# Designing a minibinder for an alpha/beta superfamily hydrolase

The target is an alpha/beta superfamily hydrolase from Streptosporangium sandarakinum, possibly a single domain of it.

Target sequence: MPTGPRPCDVTFRNGEVTLAGSLTVPDRGGEAAGVVMVGGSGPSDRDNDIYFPPIRRHLADAGVAVLSYDKRGVGGSSGDWRDATIGDLAADAAAALDFLRARPGVRAGAVGLFGHSEGGWVVLRAAAVRDDLPWVVTNGCPGTTPAVQDVTP

Starting binder: MDFLVVAFEDFAFLIPFDDGSRDRYILVDPGDEEALREALEDFELVDELDPEIREALERYRSIERVYRRGNVTVIVFR

In silico complex, binder last:
């Protein structure tokens, strides 16, 4: 079992919003790929209830750097998720993307987004407005479509 | 293309390493098929996917269908 680096607490900004999260950069030679994980609806924190920690560990064991963060207005993050649109949340995810790309040991061109439930629509919206995202993964998107309609340029 | 696949139970990550490539990949674990179909109405359903990518992904979960528009490839899992 690897005894790789523990997650460390980080903060980054999207304008006036401060976002707090957990960053794990695997202890490997060279530059690692990266994943930003975006949680579901409601007051989801960096763990998205209990669902993200095992996924983060699995990615880190495979040598992938992982960033997950508290939704604005949750945990250590400022702002208010009740006032946020999908577009606002997508801008937060884009800020997380930029932060992760700038970390030592992270290959900036190999960083993408993962979104669960509402987070799936958030990352699709980010992909619609950011043309520098090489990949996105969605898991369990719900039945509302406004962010998915925005993916088409 | 150099890539890494990381699978977790019922989904997978496809992580390309090619800095010069403009290809973009969206991997979808479908929830609402009607919503997905509407979002992809401007995409073309295609038979083509890089065989190495298809083989690597299908070790973990079957691909239902693939769409393309320009440099964007959407891979929908079964």
């Amino acid at each position: 079992m690897p005894t790789g680096p523990r997650p460390c607490d980080v903060t980054f900004r999207n304008g006036e919003v401060t976002l707090a999260g957990s960053l794990t950069v695997p202890d490997r030679g060279g530059e690692a790929a990266g994943v930003v994980m975006v949680g579901g609806s409601g007051p989801s924190d960096r763990d998205n209830d209990i669902y993200f920690p095992p996924i983060r560990r699995h990615l880190a064991d495979a040598g992938v750097a992982v960033l997950s963060y508290d939704k604005r207005g949750v945990g250590g993050s400022s702002g208010d998720w009740r006032d946020a649109t999908i577009g606002d949340l997508a801008a937060d995810a884009a800020a997380a993307l930029d932060f992760l790309r700038a970390r030592p040991g992270v290959r900036a061109g190999a960083v993408g987004l993962f979104g669960h439930s509402e987070g799936g629509w958030v990352v699709l919206r980010a992909a619609a407005v950011r043309d520098d995202l090489p990949w996105v993964v969605t898991n369990g998107c719900p039945g509302t479509t406004p962010a998915v309609q925005d993916v088409t340029p | 293309m150099d890539f890494l696949v990381v699978a977790f139970e019922d989904f997978a990550f496809l992580i390309p390493f090619d800095d010069g490539s403009r290809d973009r990949y969206i991997l979808v674990d479908p929830g609402d098929e009607e919503a997905l179909r509407e979002a992809l109405e401007d995409f073309e359903l295609v038979d083509e996917l890089d065989p190495e990518i298809r083989e690597a992904l299908e070790r973990y979960r079957s691909i239902e269908r693939v769409y393309r528009r320009g440099n964007v490839t959407v891979i929908v899992f079964r």

All structures and binding outcomes here are computed predictions, not laboratory measurements.

## Binder strand 2 and the adjoining loop

The starting binder is the current lead. F11P replaces a ring on its second strand that rests against target I55, F114 and N139. By the model's reckoning, this variant is a far weaker binder, with no reliable bound structure. Proline removes both the ring and the backbone NH, so it probably harms packing and strand geometry together.

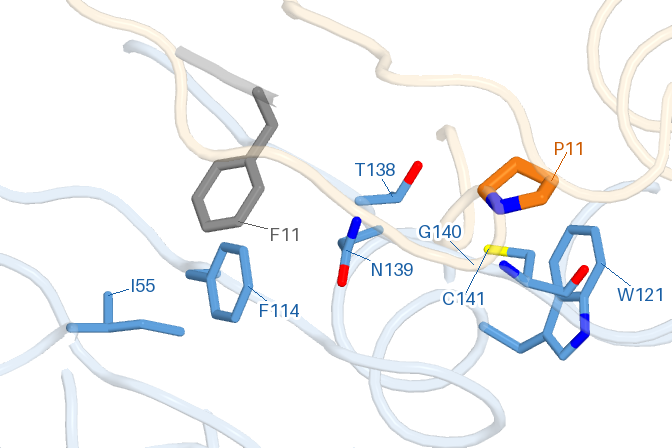
F11P, overlaid on the lead's pose near target I55, F114 and N139, with the old side chain gray, the new one orange and target residues blue. Dashes in these pictures mark polar contacts in a single prediction; the description keeps to bonds found in a majority of the models.

P16R changes a strand 2 proline that lies against target W135. The variant is predicted to underperform the current lead. The binder shifts, and arginine only grazes target G109, A110 and W135. A long, charged side chain seems a poor substitute for a compact nonpolar one beside tryptophan.

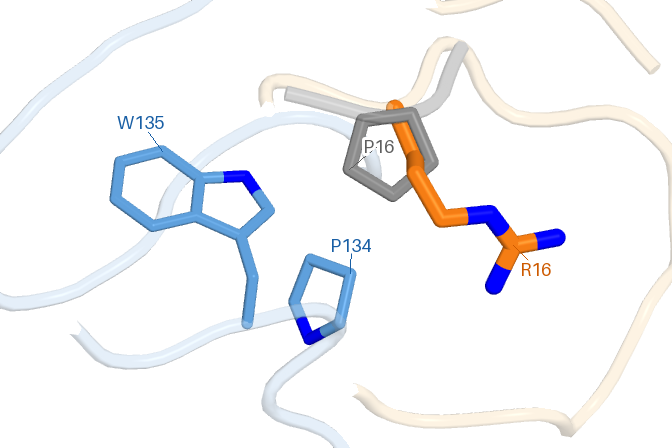
P16R beside target P134 and W135.

The next variant combines F11D, at the ring touching target I55, F114 and N139, with R69L, which alters a strand 4 contact with target T152. I'd call the pair a heavy loser for predicted binding. No dependable pose emerges. Placing a charge among nonpolar residues is a plausible cause, but the two mutations cannot be separated.

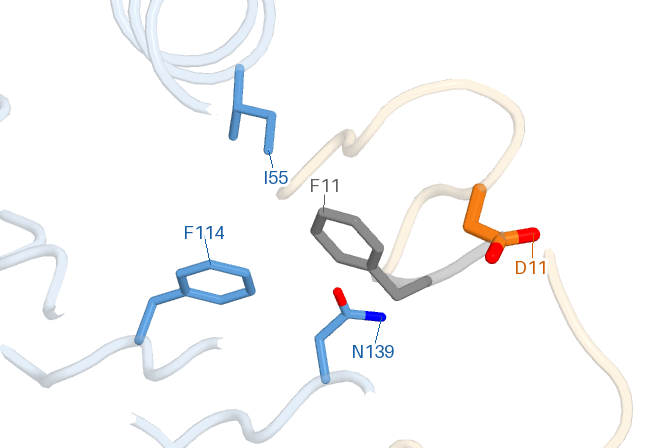
F11D, overlaid on the lead's pose near target I55, F114 and N139.

F17Q changes a loop residue that leans against target R107 and hydrogen-bonds to it through the backbone. Its computed standing is below the current lead. The pose moves and the packing disappears, although the hydrogen bond survives and binder L27 gains a backbone bond to target T138. An aromatic face probably suits arginine's flat, charged end better than glutamine does.

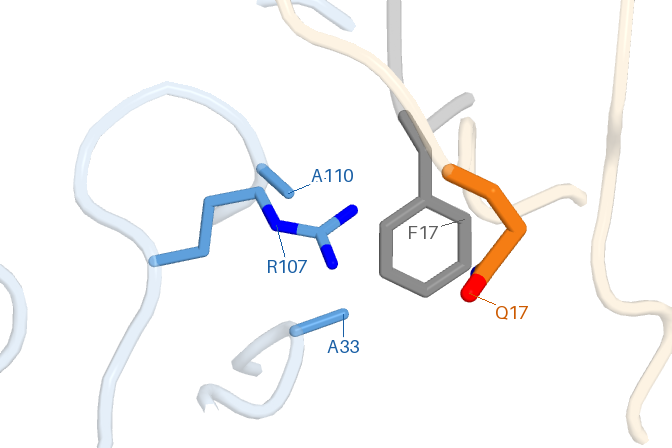
F17Q near target A33, R107 and A110.

## Binder strand 1 and the target helix

F8Y adds a hydroxyl to a first-strand ring that touches target I55 and H58. The model rates this variant about as good a binder as the current lead, which stays. Tyrosine keeps these contacts and also reaches target P54, apparently to little benefit.

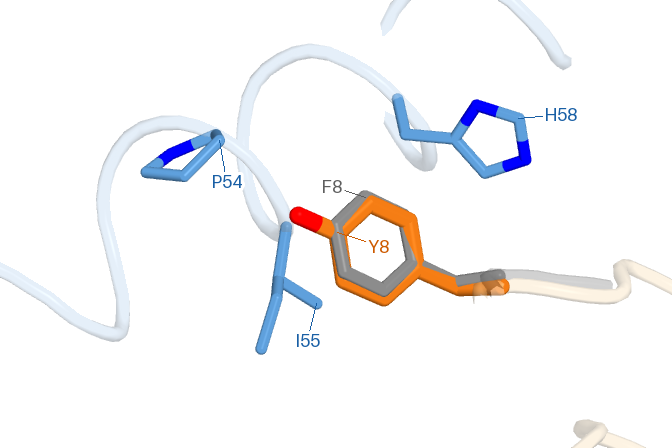
F8Y beside target P54, I55 and H58.

V6I enlarges a strand 1 side chain nestled against target L59 and A62, while F43Y changes a loop contact with target T152. The binder carrying both is predicted to outperform the current lead and replaces it. I6 keeps the same partners, whereas Y43 has no consistent target contact. Isoleucine may fill the nonpolar patch more fully, but neither mutation is tested alone.

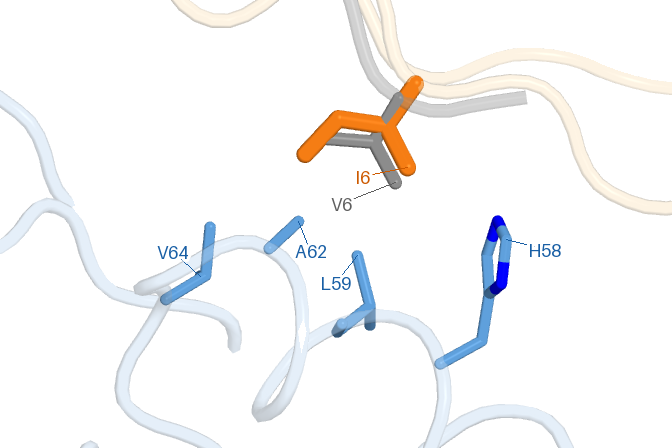
V6I near target H58, L59, A62 and V64.

F8M puts a flexible chain in place of the ring, which in this lead touches target P54, I55 and H58. I'd call it neutral for predicted binding, and F8 stays. Methionine holds I55 and H58 but not P54. Together with F8Y, this suggests that the site accepts various large, mostly nonpolar side chains.

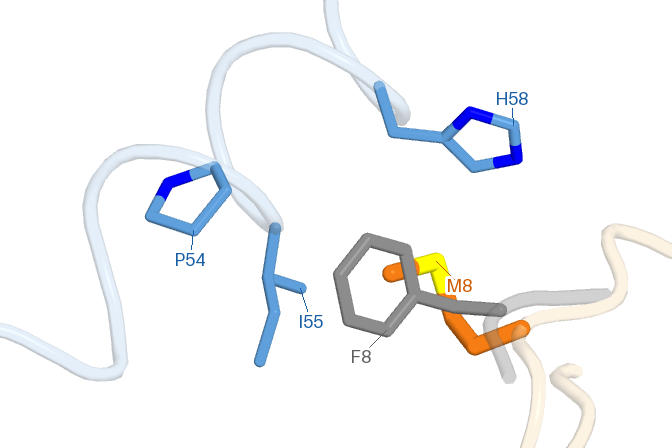
F8M beside target P54, I55 and H58.

## Binder strand 3 and its neighbours

D29I changes a strand 3 aspartate that pairs backbone to backbone with target T138 and hydrogen-bonds to the backbone of G140. The computed result puts it ahead of the current lead, so it is carried forward. I29 pairs with both T138 and G140 and rests against N139. Binder D32 gains a backbone bond with target C141, and binder I26 now touches target V136. Isoleucine favors an extended backbone, which probably helps the pairing run further.

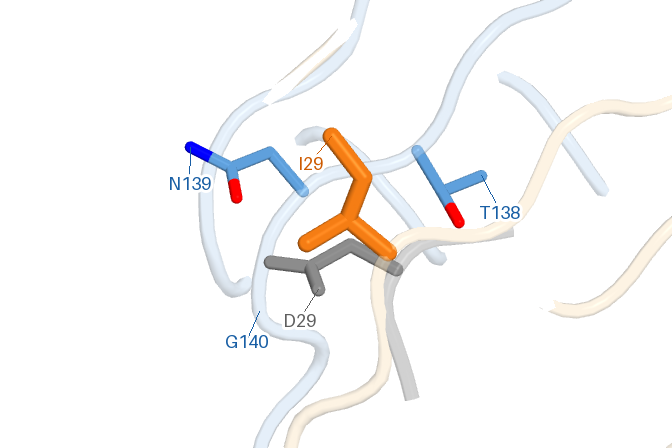
D29I beside target T138, N139 and G140.

Back on strand 2, P16V replaces the proline against target W135 with a small, branched side chain. By the model's reckoning, the variant binds far more weakly than the current lead. Valine only brushes target G109, A110 and W135, although binder I15 gains contact with target A33. The looser fit against W135 may contribute, but hardly explains so large a drop.

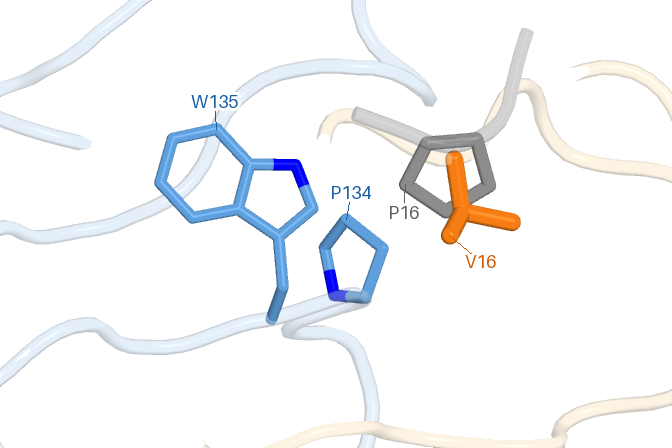
P16V beside target P134 and W135.

Y25S shrinks a strand 3 residue whose backbone pairs with target P134 and V136. This variant is predicted to underperform the current lead badly, and the model finds no convincing complex. Serine could make the same backbone bonds, so tyrosine's role may be to stabilize the strand or the binder's fold.

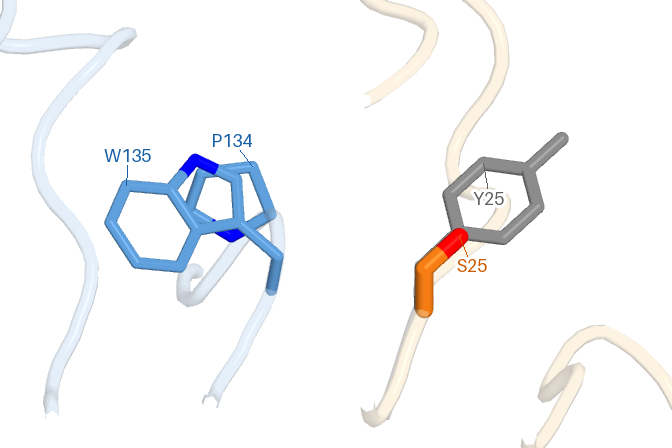
Y25S beside target P134 and W135.

## Binder strands 1 and 2 against the nonpolar face

A7R changes a strand 1 residue whose backbone hydrogen-bonds to target H58. It comes with F13L, which trims a strand 2 ring surrounded by target I55, L59, F114, W135 and V137. I'd call the combination a severe loser in the prediction. No trustworthy pose remains. Leucine may underfill the pocket, or arginine may disturb strand 1.

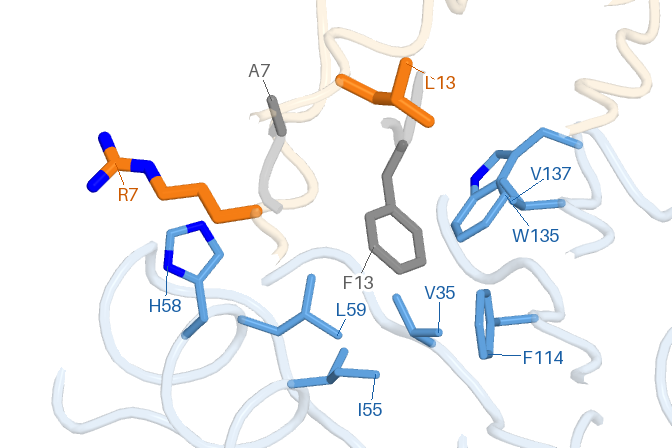
A7R and F13L, overlaid on the lead's pose near target I55, H58, L59, F114, W135 and V137.

A7P alone places proline at that backbone contact with target H58. It ranks above the current lead in computed binding and becomes the new lead. The hydrogen bond persists, so the contacts do not explain the gain. Proline may hold the backbone in a shape suited to binding.

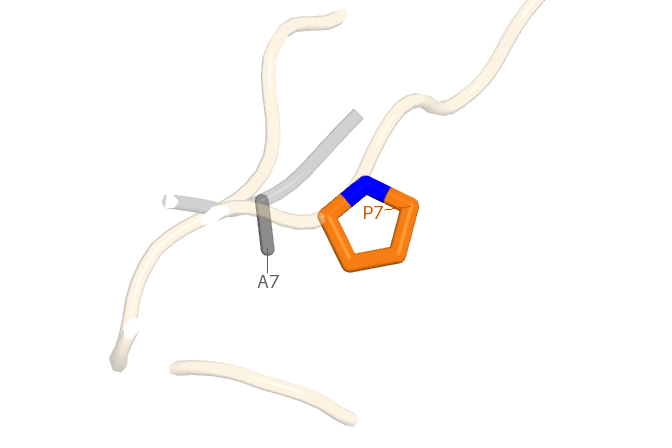
A7P, with no target residue close enough to be drawn.

F8M and F13L together replace two rings: F8 touches target I55 and H58, and F13 now touches I55, L59 and F114. The model makes this a far weaker binder than the current lead. M8 retains only I55, while L13 leaves its former partners for V137. Since F8M was tolerated in an earlier lead, suspicion falls on F13L, though it is never isolated.

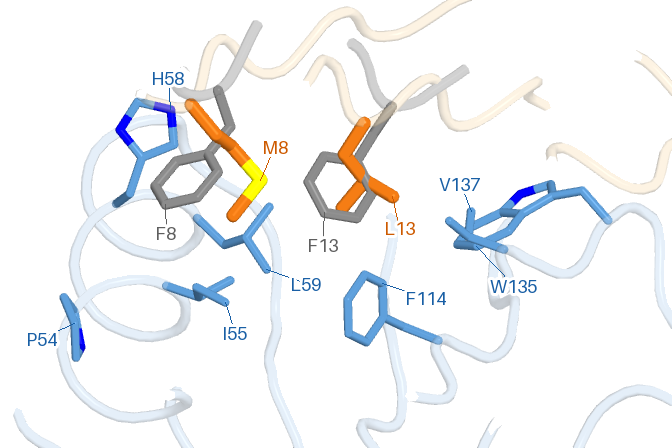
F8M and F13L near target I55, H58, L59, F114 and V137.

I6M swaps the branched side chain against target L59 and A62 for an unbranched one. The variant is predicted to fall far short of the current lead. Methionine keeps A62 but loses L59. Elsewhere, binder F13, R24 and I29 lose contact with target I55, D131 and N139, respectively. The compact branching of valine or isoleucine probably helps seat the wider interface.

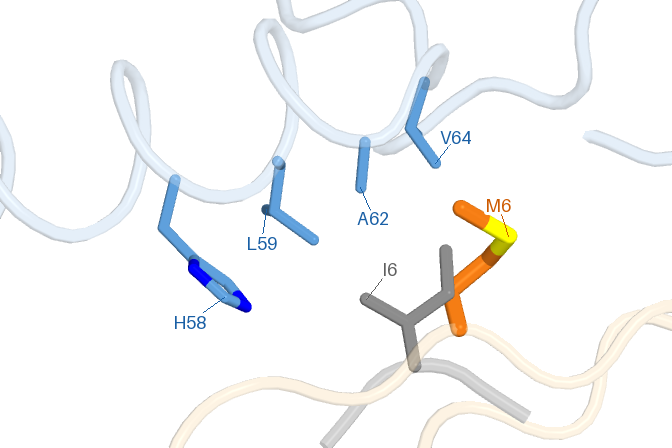
I6M near target H58, L59, A62 and V64.

## The binder's strand 2 end and loop

P16V is tried again at the contact with target W135, now in a lead containing A7P. I'd call it neutral for predicted binding, and P16 stays. This time valine sits against W135, binder F11 and I26 gain contacts with target F114 and P153, and binder A39 forms a backbone hydrogen bond to target T152. Valine's effect seems to depend on the rest of the binder, or the prediction here is variable.

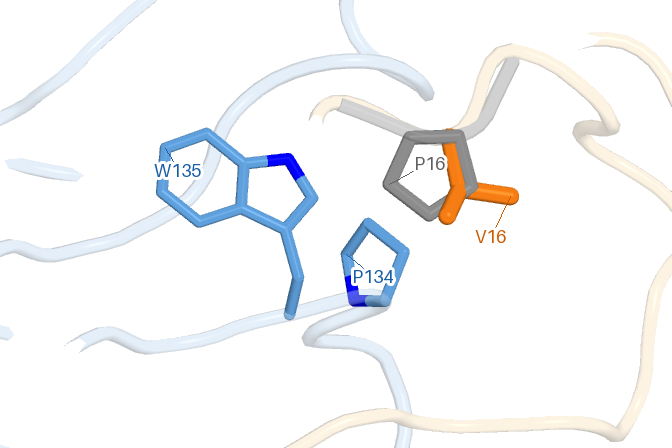
P16V in the A7P-containing binder, beside target P134 and W135.

D18G removes a loop side chain with no consistent target contact. Its computed standing is below the current lead. Glycine only skims target G109, so the contacts offer little explanation. It may make the loop too flexible.

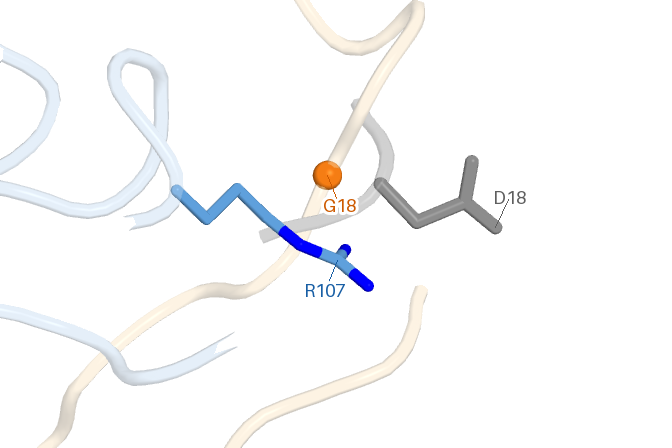
D18G near target R107.

## What the target wants from a binder

The best design carries V6I, A7P, D29I and F43Y. It is predicted to bind far better than the starting binder, with a confidently modelled interface.

Final binder: MDFLVIPFEDFAFLIPFDDGSRDRYILVIPGDEEALREALEDYELVDELDPEIREALERYRSIERVYRRGNVTVIVFR

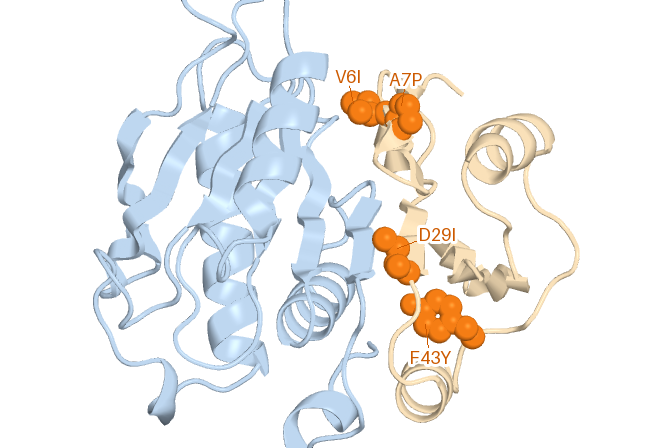
The whole final complex, with the target pale blue, the binder pale orange and side chains that differ from the start as orange spheres.

The predictions favor a binder that pairs a strand with the target's own. Binder Y25, L27 and I29 make backbone bonds along target P134, V136, T138 and G140, and D32 continues the pairing to C141. Isoleucine is preferred to aspartate at position 29, and tyrosine to serine at 25. Alongside, binder R24 hydrogen-bonds to the backbone of target A127, R130 and L133, while binder A35 and A39 lie against target W121.

They also favor nonpolar cover for the target helix and nearby strands. Binder position 6 suits a branched side chain against target L59 and A62, position 7 suits proline, and position 8 accepts phenylalanine, tyrosine or methionine. Phenylalanine is the safest choice at 11, which ends up against target V137, at 13, against I55, L59 and F114, and at 17, against R107. Binder I15 and P16 cover target W135, and proline is more dependable than valine at 16.

The modelled results argue against methionine at binder position 6, proline at 11, arginine at 16, glutamine at 17, glycine at 18 and serine at 25. Aspartate at 11 and leucine at 13 are also suspect, though each is seen only with another mutation.